# Reading an antibody interface on a DUF503 protein

The target is a DUF503 domain-containing protein from Chloroflexota, possibly just one domain of it: MIVRVSKITLILPSRSLKEKRGILKSVIDRISNRFRVSIAEVEGNDMPDIGVLGLAVVSTKSRHAESVLNKSIMFLENSRPDVEVSSIQSETVSGF

The starting antibody Fv: VH: EVQLQESGAELVRPGTSVKMSCKAAGYNFTNYIMGWVKQRPGHGLEWIGDIRPLLGKTNYNEKFKGKATLTADTSSSTAYMQLSSLTSEDSALYYCARYNERYYFAIQYWGQGTLVTVSA VL: DIVMTQSPASLSASVGETVTITCRASENIGERLTWYQQKQGKSPQLLVYNANNLAEGVPSRFSGSGSGTQFSLKINSLQPEDFGSYYCQHRYNKKDTFGTGTKLEIK

Computed backbone of the complex, before any changes:
């Protein structure tokens, strides 16, 4: 069993924490509706313009899991030009 | 510590191409975008574009589309820029640059620069 | 596209003086402005991010301020190592723009 995980840092156009939560909810819903990935906000939300999301995919094939996560991230940036991914931290976990 | 090591100076003829490199060390190369910046004497700093090595995704300044081609080799932690159809206006110092994730895409680390001289 | 105009284009000052360099954005950019210092013969270095935050290791004699379209970099009590060029920068919608630059020379 392979699990591919990514932690992504987002630069958001939001100027308040309320606006940030709305943008992040929209991003999470759009990705989860289109891709079979687990996605959530995984780190602090003290800054109104920075979001941190975690993504995970379970698969038997590492390349398939990578493709799904990479496509999810590209979809995000293409569908929301006002959101930018500043970093992508990824790891494949095996031995489950 | 983060280090960006660029390839050496290039003396090239008009109409040719040149490919320069930026080898990254001290961080996970695939985690961050790598930018490229041009500096001509008297013209300040000019953003050329950037690449996300993990995805191969590029963004270009419209002025440099067709001029610059950005690629990355994740196995060697090296970013590349190719300049095509060189003219005297391409004579410049070229920096690779690593952005910071927390500082609104501020550039935290700069290479030492690759000097390109285009001479007839 | 956003245009970033710096003024003055150059200035001369003596060690110990206080100087202010400005950057004007052609439209409202909030507080998303970065300042770089470039000493002669060296690569640029990050000074200030998000308009008013000093980068690590930057002396407290530097300060950034402003929002919207008007931004300033202030250097108190100039030191010999402060002479060089200064650039503002803004990134929006996956595009960077640098300011026109300000050269700070010794008088």
């Amino acid at each position: 069993m392979i699990v591919r995980v990514s932690k992504i840092t987002l630069i958001l156009p939001s100027r308040s924490l309320k606006e940030k939560r709305g943008i992040l909810k929209s991003v999470i819903d759009r990705i989860s509706n289109r891709f079979r990935v687990s996605i959530a906000e995984v780190e602090g939300n003290d800054m109104p313009d920075i979001g941190v999301l975690g993504l995970a995919v379970v698969s038997t094939k590492s390349r398939h899991a990578e493709s799904v996560l990479n496509k999810s991230i590209m979809f995000l940036e293409n569908s929301r030009p006002d959101v930018e991914v500043s970093s992508i931290q990824s790891e494949t976990v095996s031995g489950f | 510590e983060v280090q960006l090591q660029e390839s050496g100076a290039e003396l090239v003829r008009p109409g040719t191409s040149v490919k320069m490199s930026c080898k990254a060390a001290g961080y996970n190369f695939t985690n961050y975008i790598m930018g490229w910046v041009k500096q001509r004497p008297g013209h300040g700093l000019e953003w050329i574009g950037d690449i996300r090595p993990l995805l191969g995704k590029t963004n270009y300044n419209e002025k440099f589309k067709g001029k610059a081609t950005l690629t990355a080799d994740t196995s060697s932690s090296t970013a590349y820029m190719q300049l095509s159809s060189l003219t005297s206006e391409d004579s410049a110092l070229y920096y690779c640059a690593r952005y910071n994730e927390r500082y609104y895409f501020a550039i935290q680390y700069w290479g030492q620069g690759t000097l390109v001289t285009v001479s007839a | 596209d956003i245009v970033m105009t710096q003024s003055p284009a150059s200035l001369s000052a003596s060690v110990g003086e206080t100087v202010t360099i400005t950057c004007r954005a052609s439209e409202n950019i909030g507080e998303r402005l970065t300042w770089y210092q470039q000493k002669q013969g060296k690569s640029p270095q990050l000074l200030v991010y998000n308009a008013n935050n000093l980068a690590e290791g930057v002396p407290s004699r530097f300060s950034g301020s402003g929002s919207g379209t008007q931004f300033s970099l202030k250097i108190n009590s100039l030191q010999p190592e402060d002479f060089g060029s200064y650039y503002c920068q803004h990134r929006y919608n996956k595009k960077d723009t640098f300011g026109t630059g300000t050269k700070l020379e010794i008088k």

The site centres on a target strand, E84 to Q89, flanked by a helix carrying N70 and E77 and a loop carrying D49. Antibody residues take the prefix H: (heavy) or L: (light), target residues have none, and numbering runs sequentially along each chain.

All structures and binding effects here are model predictions, not experimental findings. Each step is compared with the current lead, initially the starting design.

## Step 1: H:N31

In CDR-H1, N to I at position 31 is predicted to weaken binding sharply. H:N31 makes a backbone-to-backbone hydrogen bond with I88 and rests against I88 and Q89. Isoleucine could in principle keep that bond, but the variant finds no reliable pose, leaving the cause unclear.

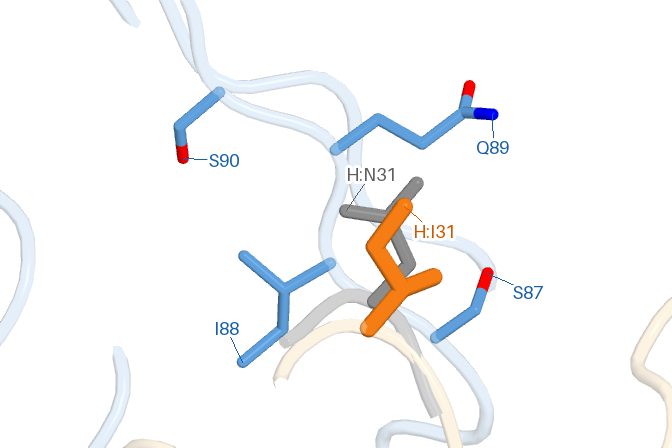
N to I at H:31 beside S87 to S90, with the old side chain gray, the new one orange and the target blue. Throughout, dashed lines are the polar contacts of just the one model drawn; the discussion ignores those that don't recur across predictions.

## Step 2: L:N93 and L:K94

Two CDR-L3 mutations, N to K at position 93 and K to R at position 94, weaken predicted binding. L:K93 reaches D82, where asparagine only grazed P81. L:R94 keeps lysine's contacts with E77, V83 and E84 and adds a hydrogen bond to the E77 backbone. Despite further gains elsewhere, H:E101 loses its backbone bond to S86 and H:N31 leaves Q89, which may matter more.

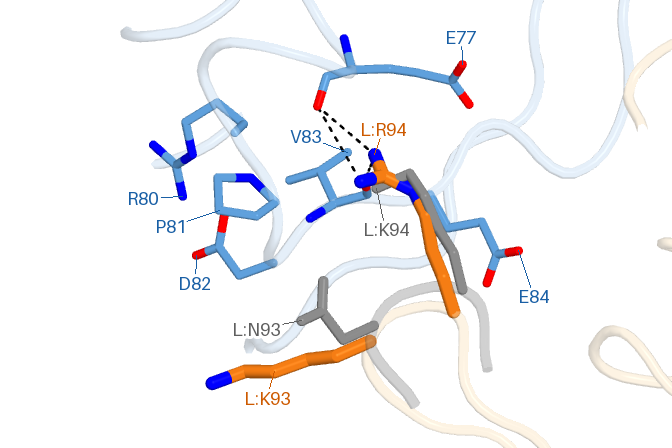
N to K at L:93 and K to R at L:94, near E77 and R80 to E84.

## Step 3: L:N93 and L:K94

With N to F at position 93 and K to F at position 94, predicted binding drops steeply and no dependable pose emerges. L:K94 lies between E77 and E84 and donates a hydrogen bond to the V83 backbone. Two oily rings probably suit this acidic patch poorly.

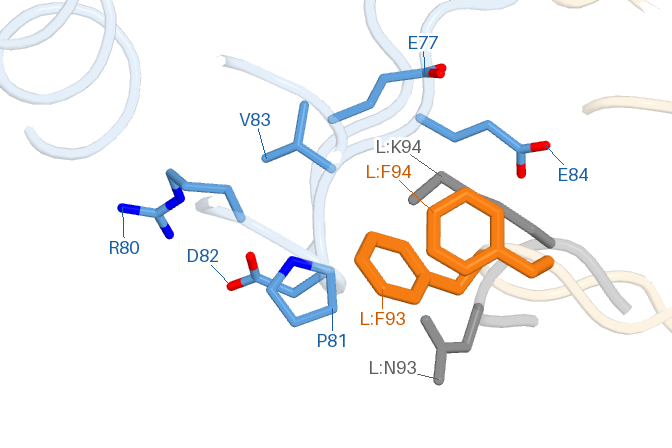
Phenylalanines at L:93 and L:94, overlaid on the earlier pose near E77 and R80 to E84.

## Step 4: H:F105 and L:R91

F to T at heavy position 105 (CDR-H3), with R to A at light position 91 (CDR-L3), is predicted to weaken binding greatly. H:F105 covers I11, E84 and S86, while L:R91 salt-bridges E84. The variant cannot be placed confidently, plausibly because it sheds both a broad packing surface and a charge partner.

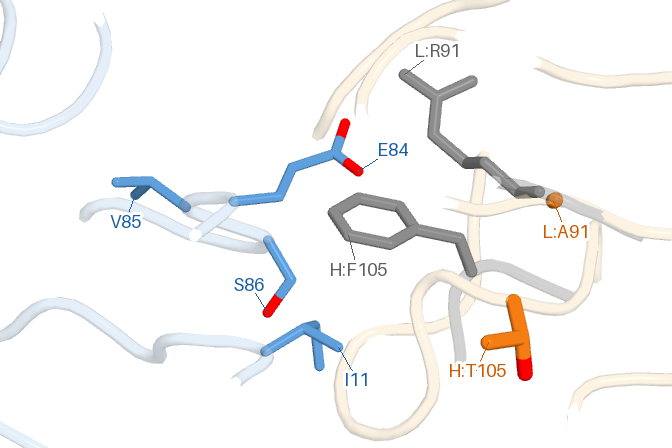
F to T at H:105 and R to A at L:91, overlaid on the earlier pose by I11 and E84 to S86.

## Step 5: H:N31

A large predicted loss follows N to P at position 31, and the pose becomes uncertain. Proline lacks a backbone NH and restricts the loop's shape, which could disturb the pairing with I88.

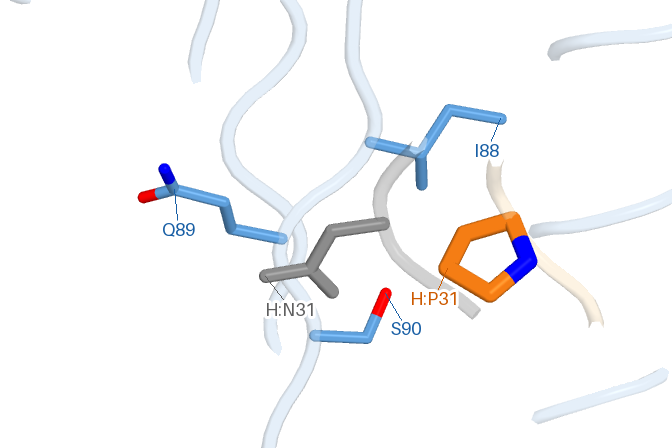
N to P at H:31, beside I88, Q89 and S90.

## Step 6: H:L55 and H:K57

In CDR-H2, L to D at position 55 plus K to R at position 57 is predicted to bind far more weakly, without a settled pose. H:L55 leans on N70, and H:K57 skims M74, E77 and N78. Putting a carboxylate against this partly greasy helix may be costly, though the two mutations are not separated.

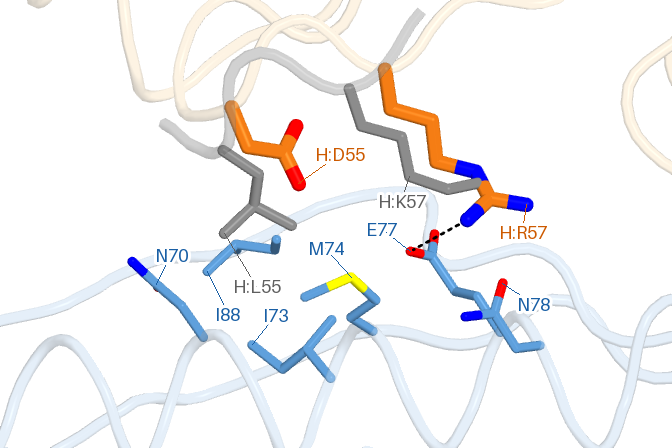
L to D at H:55 and K to R at H:57, near N70, M74, E77 and N78.

## Step 7: H:Y32 and H:L55

Y to H at position 32 (CDR-H1) and L to I at position 55 are together predicted to weaken binding. H:I55 keeps N70 and adds M74, but the smaller H:H32 loses tyrosine's packing against S87. Either that loss or isoleucine's different branching could contribute.

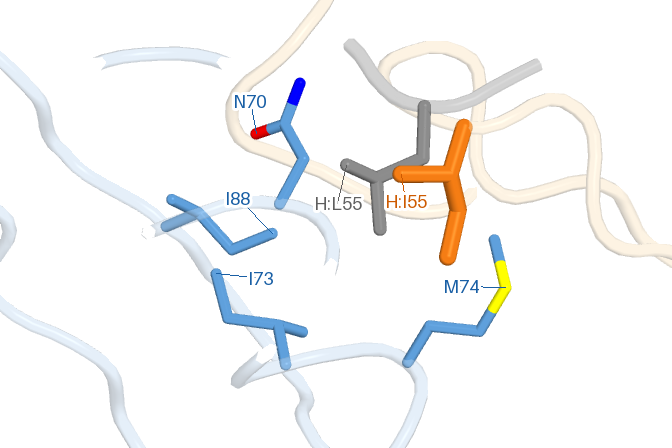
L to I at H:55, with N70, I73, M74 and I88.

## Step 8: L:R32

In CDR-L1, R to D at position 32 weakens predicted binding severely. L:R32 forms a salt bridge with D49, so the swap would replace attraction with repulsion, a likely reason no credible pose remains.

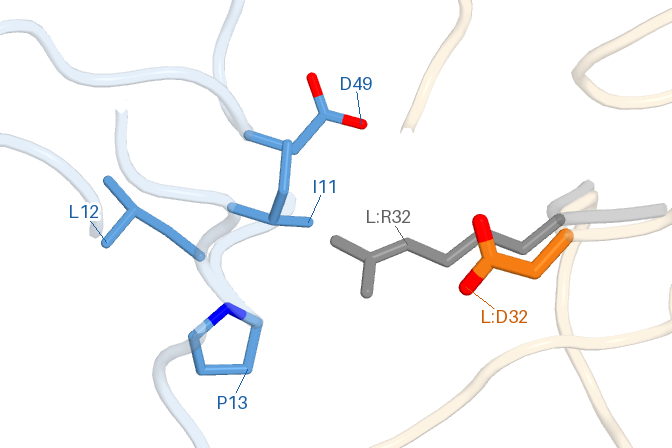
R to D at L:32, overlaid on the earlier pose near D49 and I11 to P13.

## Step 9: H:Y32 and H:Y104

Y to N at position 32 with Y to K at position 104 (CDR-H3) leaves predicted binding about the same. H:K104 trades tyrosine's hydrogen bond to D49 for a salt bridge and lies against I50. Meanwhile H:N32 only brushes the strand, H:N31 loosens its strand contacts, and H:R52 loses its bridge to E77. Gains and losses seem to cancel, and the lead stays.

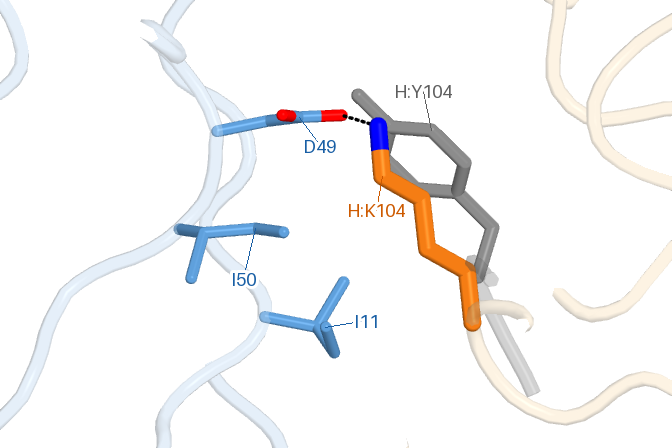
Y to K at H:104, with I11, D49 and I50.

## Step 10: H:R52

R to K at position 52, in CDR-H2, is predicted to weaken binding drastically, leaving no trustworthy pose. H:R52 salt-bridges E77, hydrogen-bonds to the V85 backbone and packs against V85 and I88. Lysine keeps the charge but probably lacks the reach and flat surface to serve helix and strand together.

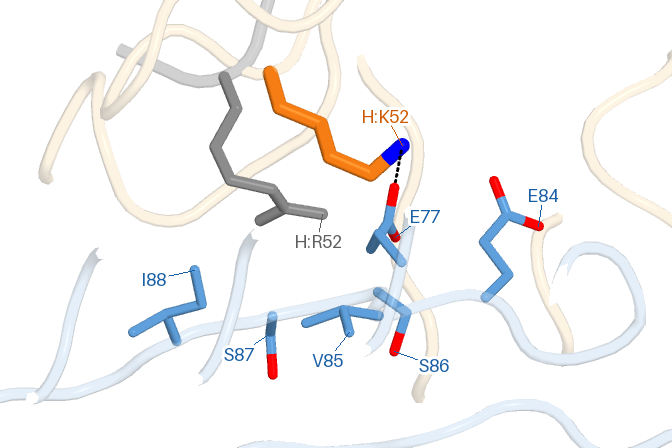
R to K at H:52, with E77 and E84 to I88.

## Step 11: H:T30 and H:R52

Predicted binding falls heavily with T to P at position 30 (CDR-H1) and R to Y at position 52, and the pose is unresolved. H:T30 only grazes I88, but proline could distort the neighbouring backbone pairing. Tyrosine also removes the salt bridge to E77. This pair alone cannot assign the blame.

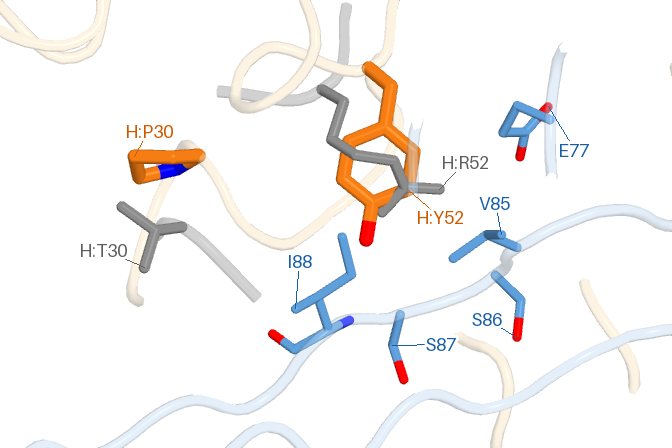
T to P at H:30 and R to Y at H:52, with E77 and V85 to I88.

## Step 12: H:L55 and H:Y104

L to M at position 55 and Y to F at position 104 yield much weaker predicted binding and no convincing pose. Phenylalanine lacks the hydroxyl that bonds to D49, while methionine offers N70 a floppier partner than leucine. Either could matter.

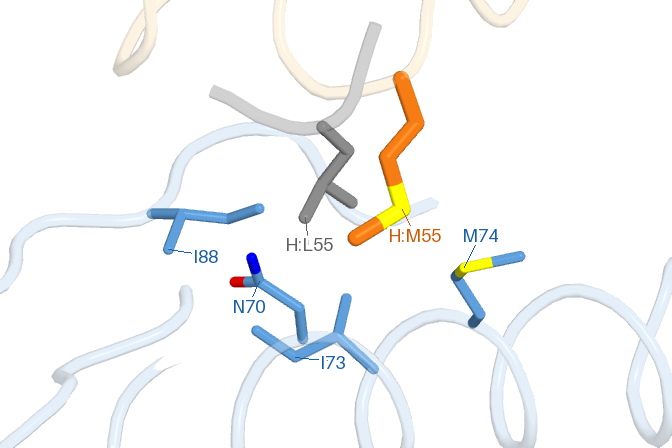
L to M at H:55, with N70, I73, M74 and I88.

## Step 13: L:R32

R to P at position 32 is predicted to weaken binding substantially, again without a firm pose. Proline, like aspartate, cannot bridge to D49, suggesting that this charge pair matters, though it may also bend the loop.

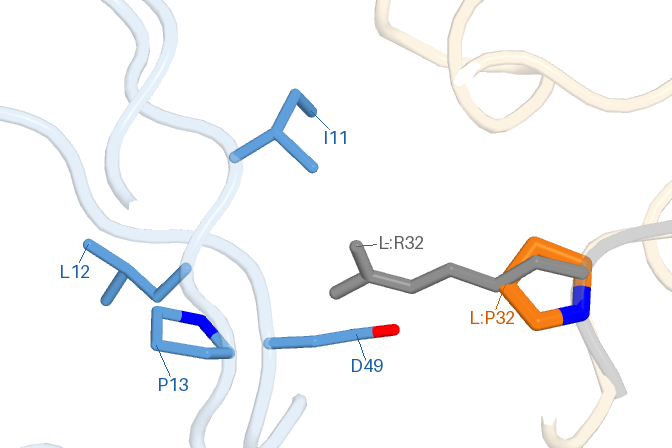
R to P at L:32, overlaid on the earlier pose near D49 and I11 to P13.

## Step 14: H:R52 and L:G30

R to Y at heavy position 52, with G to R at light position 30 (CDR-L1), is predicted to strengthen binding. Both carry forward.

H:Y52 hydrogen-bonds to E77 and the V85 backbone and packs against both residues, linking helix and strand without a charge. L:K94 now salt-bridges E77. Where glycine made no steady contact, L:R30 bonds to the P13 backbone and lies along R15, despite their like charges. H:I33 gains S86 and H:K57 gains M74, while H:Y32 leaves S87.

Neither mutation earns sole credit, but tyrosine's fit here casts suspicion on the proline in step 11.

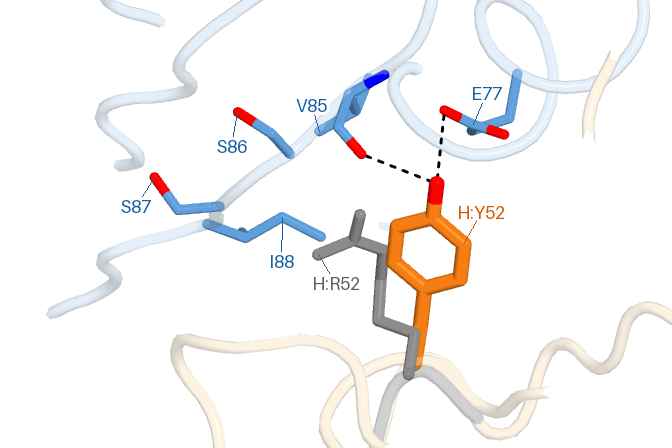
R to Y at H:52, with E77 and V85 to I88.

## Step 15: H:Y103

In CDR-H3, Y to N at position 103 improves predicted binding and joins the lead. Neither residue touches the target steadily, and the only gain is L:R91 packing against E84. The contacts do not really explain this result.

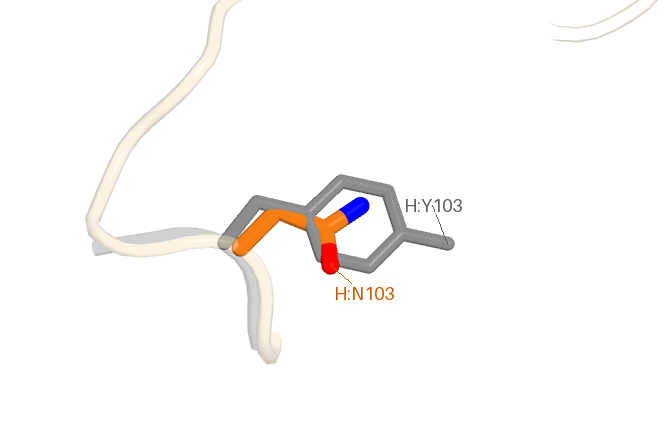
Y to N at H:103, with no target residue close enough to draw.

## Step 16: H:N31

On the current lead, N to I at position 31 is predicted to strengthen binding, and it is kept. H:I31 preserves the backbone bond to I88 and packs against S87 and Q89, although L:R91 loses its packing on E84. A branched side chain plausibly suits this strand pairing. The same mutation scuppers the predicted pose in step 1, so its value appears to depend on the intervening changes.

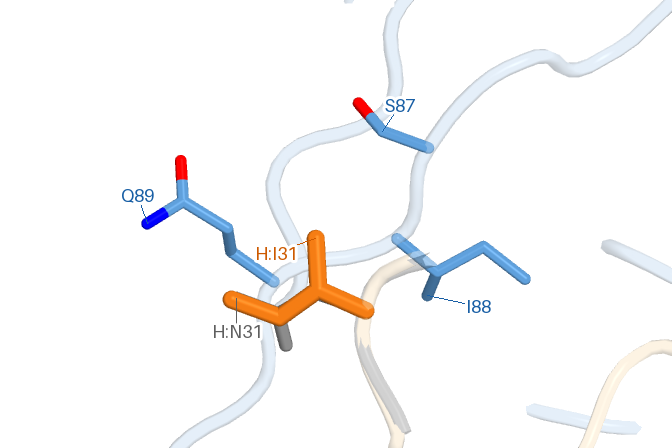
N to I at H:31, beside S87, I88 and Q89.

## Step 17: H:Y104

Y to R at position 104 makes little difference to predicted binding, so tyrosine stays. Arginine turns the hydrogen bond with D49 into a salt bridge and keeps I50, but gives up packing against I11 and D49. Charge apparently just offsets the lost ring.

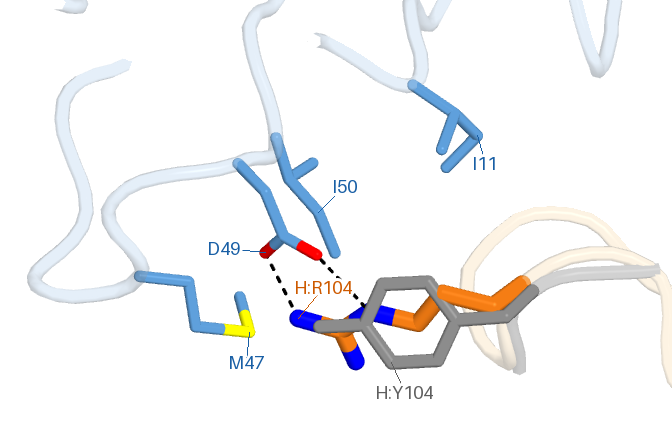
Y to R at H:104, with I11, M47, D49 and I50.

## What this target wants

The best design is the step 16 lead, carrying H:I31, H:Y52, H:N103 and L:R30. It has a confidently modelled interface and is predicted to bind far more strongly than the start.

Its sequence: VH: EVQLQESGAELVRPGTSVKMSCKAAGYNFTIYIMGWVKQRPGHGLEWIGDIYPLLGKTNYNEKFKGKATLTADTSSSTAYMQLSSLTSEDSALYYCARYNERNYFAIQYWGQGTLVTVSA VL: DIVMTQSPASLSASVGETVTITCRASENIRERLTWYQQKQGKSPQLLVYNANNLAEGVPSRFSGSGSGTQFSLKINSLQPEDFGSYYCQHRYNKKDTFGTGTKLEIK

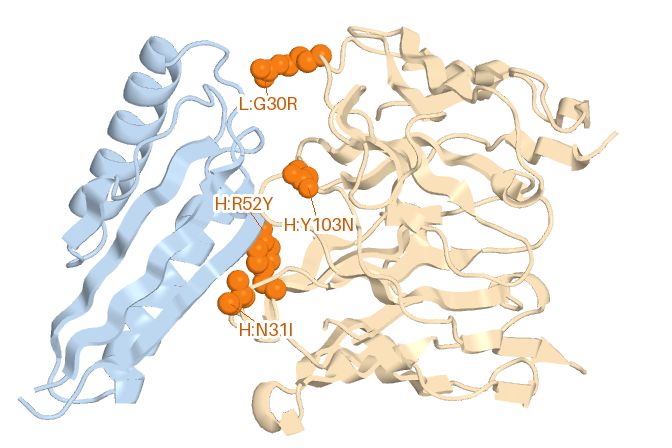
The final complex, target pale blue and binder pale orange, with side chains changed from the start as orange spheres.

The predictions favor holding the central strand through its backbone: H:31 pairs with I88, H:E101 bonds to S86, and H:52 bonds to V85 while reaching E77. Tyrosine or arginine can fill that last role. Around them, the modelled interface uses hydrophobic cover, with H:F105 over I11 and H:L54 and H:L55 against I88 and N70.

The target's acids favor positive partners: L:R32 for D49, L:R91 for E84, and L:K94 and H:K57 for E77. H:104 seems to need a hydrogen-bond donor for D49, whether tyrosine, lysine or arginine. L:R30 extends the interface to the P13 loop.

The predictions argue against prolines at H:30, H:31 and L:32, acids at L:32 and H:55, paired aromatics at L:93 and L:94, lysine at H:52, and shrinking H:F105 and L:R91 together. Several of these warnings rest on paired mutations, and a substitution disfavored in one background can be favored in another.